# A nanobody against an Imm70 family immunity protein

The target was an Imm70 family immunity protein from Galliscardovia ingluviei, possibly a single domain of it.

Target sequence: MPIKVWVQDDSKHSCTVGSFAYGNAFFATVCTRLEDGVWGSRFPMVMNYLSWFRTEVEWLSQALLELEVIKRELSALPASDVVWVVDLPEVKPPYDVGGDSEAVNLAEFFTTVDGKNLIDELMDLLAYGQQIDSHVLKNYVYDPYID

Starting nanobody: QVQLVESGGGLVQAGGSLRLSCAASGNIAKNYMMGWYRQTPGSQRELVATIFLGNNRRAGNTNYVDSVKGRFTISGDNAKNTVYLQMSSLKPEDTAVYYCNLFDSDEYYGENYDYWGQGTQVTVSS

Computed backbone of the complex, before any changes:
């Protein structure tokens, strides 16, 4: 089942991130490369709430600022620095689970299932949630035609 | 299937302190978030503070809204499924009904589970 992120009060504003392993890799990479392995130490709103199931309205503006810093700092790191499993940076998934194989840096490596930049799409959703005063939700989406 | 019981509210003078408690019982997921919200008449409930419990990666992580940073401390006891809100330097604008929340979601089916306590009144006199 893919991971989806959407604005609670206007669910047509959404993006589909990908598999569980791929979606978690974004946060594992942030933790390992930008937080020295201490989850949420620099980016608490992204790492505690956007990675969780609900980013409360009260956290949206800070989460957006955190993603701006994350994008800038990941742009300075090679795409080969992706981390699939926190605490085990050498572990790779046995299958191709996503990412832009031609990306030169980590900010471009992470894409949505329809090929858009993941960080940009998340920033757009958080900004829209802020605009309409709505929580932003993340969860697995059941698809009866695939499952 | 989850029940929350708050206690510790009351009347206190400005500058004083109170400690709220919330005990969770029932079928609680392996990973969950608890928090405190507050509400005045005619307003929506507003978030005060959150704490993650259960999951080692997030466990113990706390966040506060700006209006209470430095004055309120949320803490938890995983063994008792209980969270506390230590409130100090209380101001008249902290007067509200304080609600305990437990957020639990079924990762597998995409549903969110919010559980709420009955609320406990905090009144700060000037």
């Amino acid at each position: 089942m893919p991971i989806k992120v959407w604005v609670q009060d206007d669910s047509k504003h959404s993006c589909t991130v990908g598999s569980f392993a791929y979606g978690n890799a974004f946060f594992a990479t942030v933790c390992t490369r930008l937080e020295d392995g201490v989850w949420g130490s620099r980016f608490p709103m992204v790492m505690n709430y956007l990675s969780w199931f609900r980013t409360e309205v009260e956290w949206l503006s800070q989460a957006l600022l955190e993603l701006e810093v994350i994008k800038r700092e990941l742009s300075a790191l090679p795409a080969s620095d992706v981390v699939w499993v926190v605490d085990l940076p050498e572990v790779k998934p046995p299958y191709d689970v996503g990412g832009d194989s031609e990306a030169v840096n980590l900010a471009e490596f992470f894409t949505t299932v329809d090929g858009k930049n993941l960080i940009d799409e998340l920033m757009d959703l958080l900004a829209y949630g802020q605009q309409i005063d709505s929580h932003v939700l993340k969860n697995y989406v059941y698809d009866p035609y695939i499952d | 299937q989850v029940q929350l019981v708050e206690s510790g509210g009351g009347l206190v003078q400005a500058g004083g302190s109170l400690r709220l408690s919330c005990a969770a019982s029932g079928n609680i997921a392996k990973n969950y978030m608890m928090g405190w919200y507050r509400q005045t008449p005619g307003s929506q409930r507003e978030l005060v503070a959150t704490i993650f419990l259960g999951n080692n990666r997030r466990a113990g992580n706390t966040n506060y809204v700006d209006s209470v940073k430095g004055r309120f401390t949320i803490s938890g006891d995983n063994a008792k499924n209980t969270v506390y809100l230590q409130m100090s330097s209380l101001k008249p604008e902290d007067t509200a009904v304080y609600y305990c929340n437990l957020f639990d979601s079924d990762e597998y089916y995409g549903e969110n589970y919010d559980y709420w306590g009955q609320g406990t009144q905090v009144t700060v006199s000037s």

The site centred on the target's Met45 to Trp59, where helical residues such as Asn48 and Tyr49 adjoin a loop bearing Trp52, Phe53, Arg54 and Glu56. Trp39 and a strand containing Lys138 and Asn139 flanked it. Nanobody numbering is sequential, not by an antibody scheme. Every structure and binding outcome here was computed, and none was measured.

Round 1. With asparagine in place of Tyr32 and phenylalanine in place of Tyr108, the nanobody was predicted to bind about as well as the starting design. Position 32 in CDR1 only grazed the target's Trp52 with either residue, and either ring at 108 in CDR3 rested on the target's Met1. Neither tyrosine hydroxyl seemed to matter much, and the starting design remained the current lead.

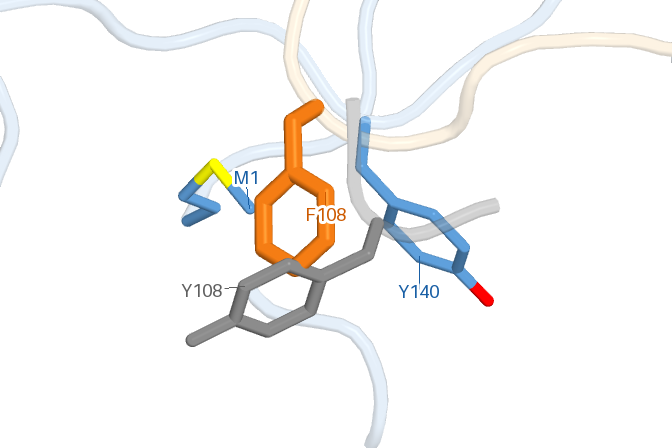
Phenylalanine in place of Tyr108 near the target's Met1 and Tyr140, with the old side chain gray, the new one orange and target residues blue. These views use one predicted model apiece and draw its polar contacts as dashes; the text follows the consensus of the predictions, so the two can differ.

Round 2. Arginine in place of Met33, together with glutamate in place of Asp104, raised predicted affinity greatly. Met33 in CDR1 had lain against the target's Tyr49. Arginine kept that contact, reached Trp52 and formed a salt bridge with Glu56, despite the nearby positive charge of the target's Arg54. Position 104 in CDR3 made no steady contact before or after, so arginine seemed the likelier cause, although this round could not separate the two. Both substitutions were carried forward in the current lead.

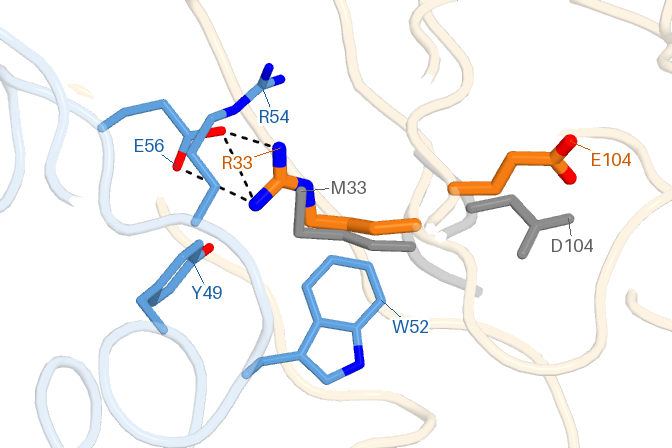
Arginine in place of Met33 and glutamate in place of Asp104, with the target's Tyr49, Trp52, Arg54 and Glu56.

Round 3. With tyrosine in place of Arg58 in CDR2, the modelled complex formed about as readily as with the current lead, which was retained. Tyrosine gave up arginine's contact with the target's Trp39 and its hydrogen bond to the Met47 backbone. It still lay against Asn48 and Trp52 and hydrogen-bonded to Ser51, suggesting that reach and a polar tip mattered more than charge.

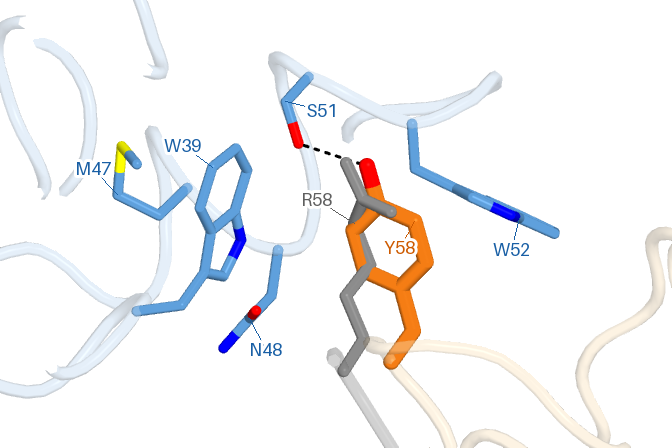
Tyrosine in place of Arg58, with the target's Trp39, Met47, Asn48, Ser51 and Trp52.

Round 4. The predicted outcome for glycine in place of Arg33 and tyrosine in place of Phe103 was a large loss against the current lead. The new CDR3 ring met the target's Trp52, Phe53 and Arg54 just as phenylalanine had. Glycine, however, lost both the Glu56 salt bridge and the Tyr49 contact, making it the more plausible cause.

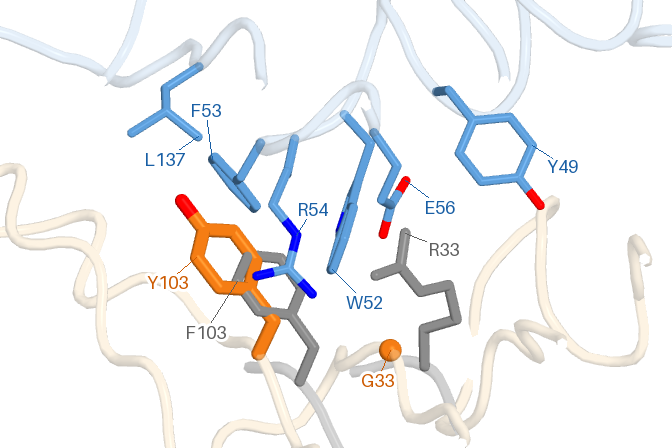
Tyrosine in place of Phe103 and glycine in place of Arg33, with the target's Tyr49, Trp52, Phe53, Arg54, Glu56 and Leu137.

Round 5. In this model, lysine in place of Arg58 left the nanobody worse at binding. Lysine preserved the charge and the contacts with the target's Asn48 and Trp52, but lost Trp39 and the hydrogen bonds to Met47 and Ser51. Since tyrosine had been tolerated while keeping the Ser51 bond, that bond looked like the important difference.

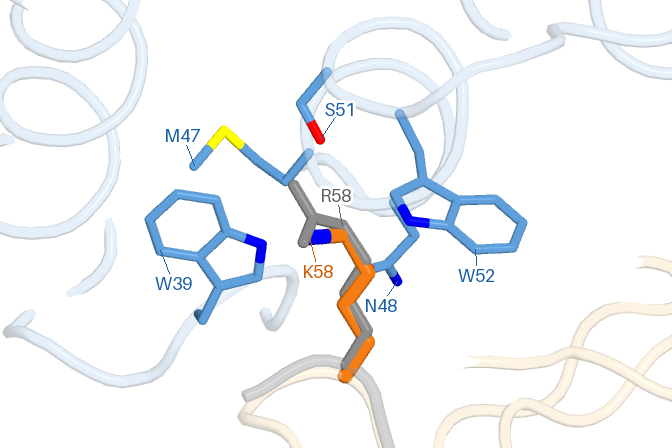
Lysine in place of Arg58, with the target's Trp39, Met47, Asn48, Ser51 and Trp52.

Round 6. The nanobody bearing phenylalanine in place of Arg57 was predicted to hold the target less well than the current lead. Both residues at this CDR2 position leaned on the target's Trp39. The neighbouring Arg58 lost its bond to the Met47 backbone, but losing that bond had been tolerated in round 3, so the contacts did not clearly explain the decline.

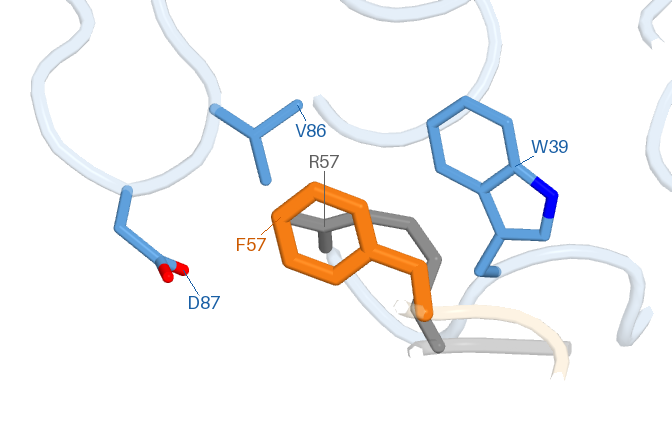
Phenylalanine in place of Arg57, with the target's Trp39, Val86 and Asp87.

Round 7. Glycine in place of Arg33, combined with leucine in place of Phe52, lowered predicted affinity sharply. The nanobody could not be placed reliably, so no new contacts could be read. In the current lead, Phe52 of CDR2 nestled against the target's Asn48, Tyr49 and Trp52. Leucine might cover those aromatics less well, but its effect was inseparable from that of removing the arginine.

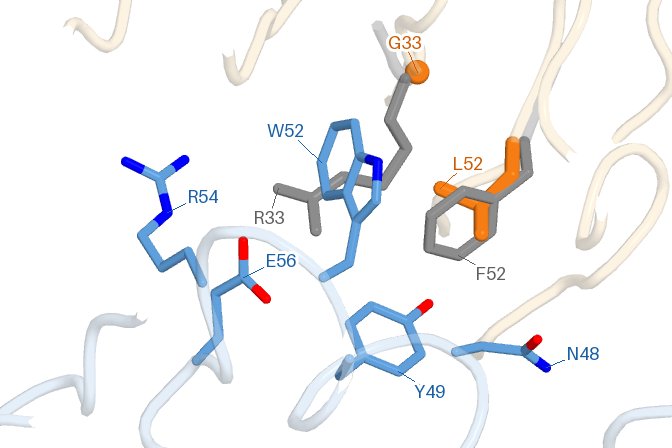
Glycine in place of Arg33 and leucine in place of Phe52, laid onto the earlier design's pose, with the target's Asn48, Tyr49, Trp52, Arg54 and Glu56.

Round 8. With glutamate in place of Arg33 and tyrosine in place of Thr50, the complex was predicted to form far less readily, and its geometry was uncertain. Glutamate would face the like charge of the target's Glu56. In CDR2, a bulky ring would replace the small threonine that had hydrogen-bonded to the target's Tyr49. Either could have done the damage.

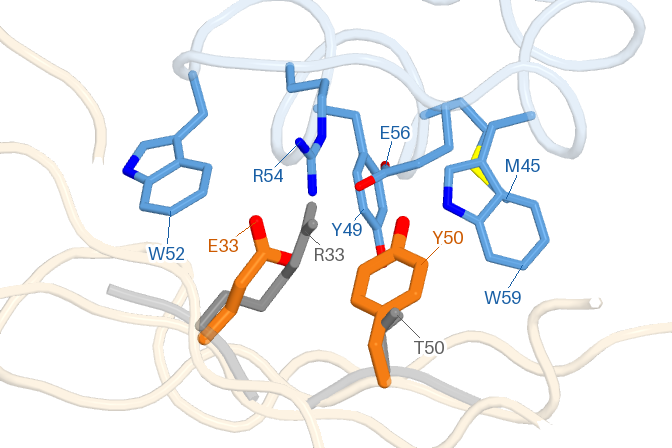
Glutamate in place of Arg33 and tyrosine in place of Thr50, laid onto the earlier design's pose, with the target's Met45, Tyr49, Trp52, Arg54, Glu56 and Trp59.

Round 9. The computed result for leucine in place of Phe103 was a wash, and the current lead stood. Leucine touched the same target residues, Trp52, Phe53 and Arg54. Around it, the nanobody's Tyr37 gained hydrogen bonds to the target's Arg54 and Glu56, while its Ser105 and Glu107 lost contacts. Hydrophobic bulk appeared sufficient at 103, even without a ring.

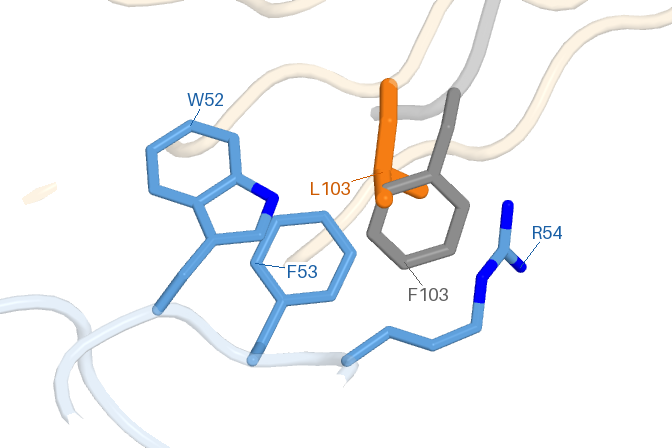
Leucine in place of Phe103, with the target's Trp52, Phe53 and Arg54.

Round 10. Phenylalanine in place of Arg33 and tyrosine in place of Arg58 left the modelled nanobody far worse at binding, with no dependable placement on the target. Tyrosine alone had been neutral, which pointed to position 33, where a rigid, uncharged ring could not form a salt bridge with the target's Glu56.

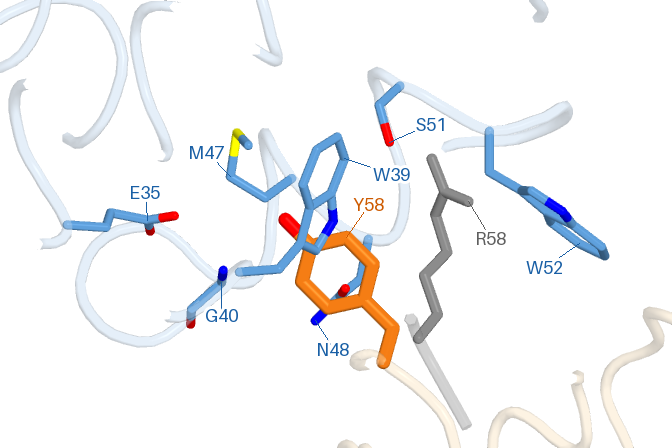
Tyrosine in place of Arg58, laid onto the earlier design's pose, with the target's Glu35, Trp39, Gly40, Met47, Asn48, Ser51 and Trp52.

Round 11. The nanobody bearing threonine in place of Gly110 and leucine in place of Asp114 was predicted to bind far more weakly, and its position was unresolved. These CDR3 residues had supplied a backbone hydrogen bond to the target's Asn139 and a salt bridge with its Arg54, respectively. Leucine cannot make that bridge, and branched threonine may have strained the loop, but their shares were unknown.

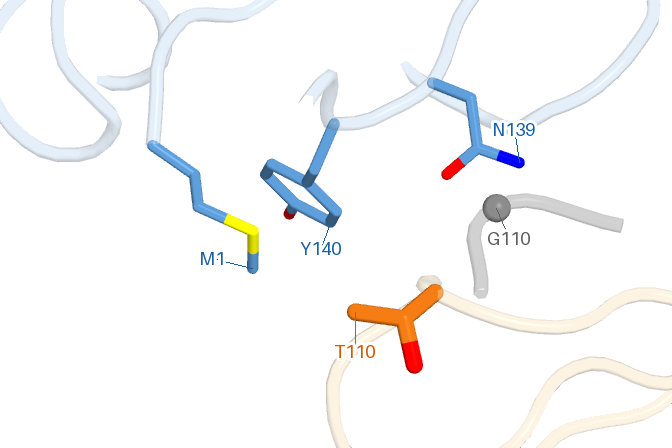
Threonine in place of Gly110, laid onto the earlier design's pose, with the target's Met1, Asn139 and Tyr140.

Round 12. Glycine in place of Arg33, on its own, lowered predicted affinity greatly. The contacts with the target's Tyr49 and Glu56 vanished, leaving only a glancing touch on Trp52. A new salt bridge from the nanobody's Arg57 to the target's Asp87 did not compensate. This substitution alone could therefore account for the losses in rounds 4 and 7.

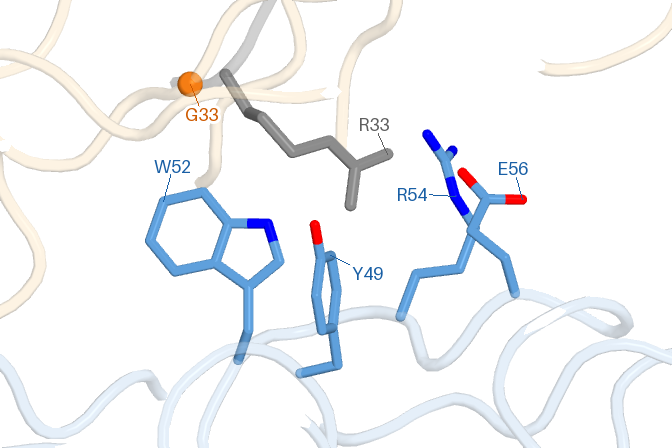
Glycine in place of Arg33, with the target's Tyr49, Trp52, Arg54 and Glu56.

Round 13. With glycine in place of Ser105 in CDR3, the modelled complex formed more readily. Serine had rested on the target's Phe53 and hydrogen-bonded to Asn139, whereas glycine only brushed Trp52 and Phe53. The gains came nearby: the nanobody's Glu107 reached the target's Trp52 and formed a salt bridge with Lys138, and its Asn112 settled against Phe53. Glycine probably gave the loop room or freedom to seat differently. This variant became the current lead.

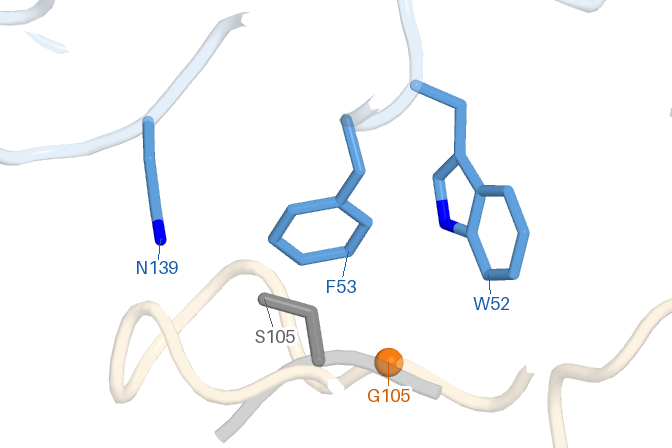
Glycine in place of Ser105, with the target's Trp52, Phe53 and Asn139.

Round 14. The predicted outcome for methionine in place of Arg33 and tyrosine in place of Arg58 was a loss. Methionine kept the contact with the target's Tyr49 but not the Glu56 salt bridge, and the nanobody's Glu107 also parted from the target's Lys138. Tyrosine preserved the Ser51 bond and had been neutral in an earlier background, so position 33 was again the likelier cause.

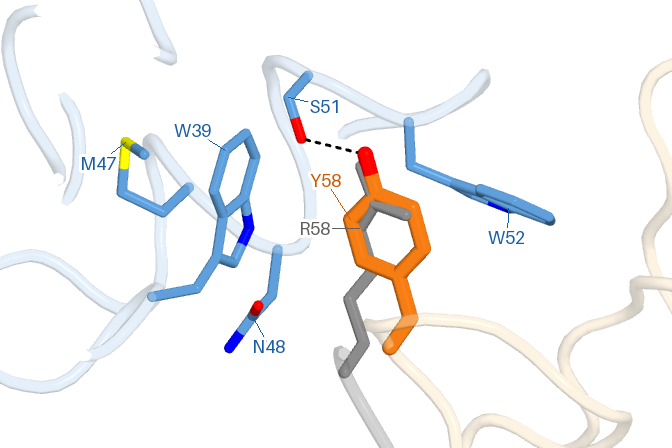
Tyrosine in place of Arg58, with the target's Trp39, Met47, Asn48, Ser51 and Trp52.

Round 15. In the model, glutamine in place of Arg58 left the nanobody worse at binding. The shorter side chain kept the target's Asn48 but lost Trp52 and the hydrogen bonds to Met47 and Ser51. Polarity without sufficient reach seemed inadequate.

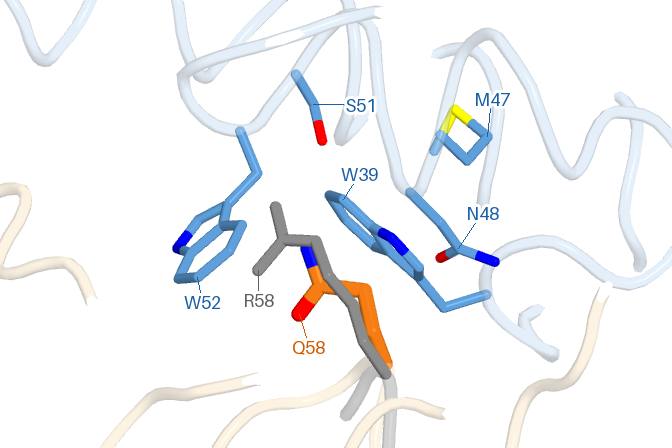
Glutamine in place of Arg58, with the target's Trp39, Met47, Asn48, Ser51 and Trp52.

The best design came from round 13 and carried Arg33, Glu104 and Gly105. It was predicted to bind far better than the start, with a confidently modelled interface.

Final nanobody: QVQLVESGGGLVQAGGSLRLSCAASGNIAKNYRMGWYRQTPGSQRELVATIFLGNNRRAGNTNYVDSVKGRFTISGDNAKNTVYLQMSSLKPEDTAVYYCNLFEGDEYYGENYDYWGQGTQVTVSS

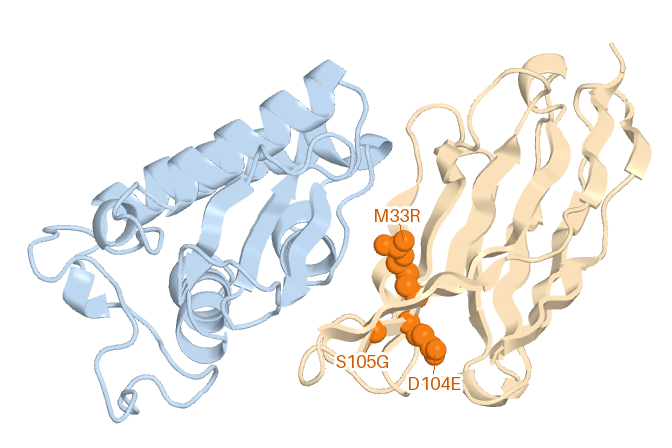
The final complex, with the target pale blue, the nanobody pale orange and side chains differing from the start as orange spheres.

The predictions favored, above all, arginine at nanobody position 33, lying on the target's Tyr49 and pairing with Glu56. At 58 they favored a long side chain able to touch Trp52 and hydrogen-bond to Ser51, either arginine or tyrosine. Position 103 accepted phenylalanine or leucine against the target's aromatic loop, and glycine was preferred to serine at 105.

The favored design also matched the target's Lys138 with Glu107 and its Arg54 with Asp114. These, like Thr50, Phe52, Gly110 and the framework contacts of Tyr37, Leu47, Asn63 and Val65, were never tested singly. The models argued against lysine or glutamine at 58, phenylalanine at 57, changing 110 and 114 together to threonine and leucine, and giving up Arg33.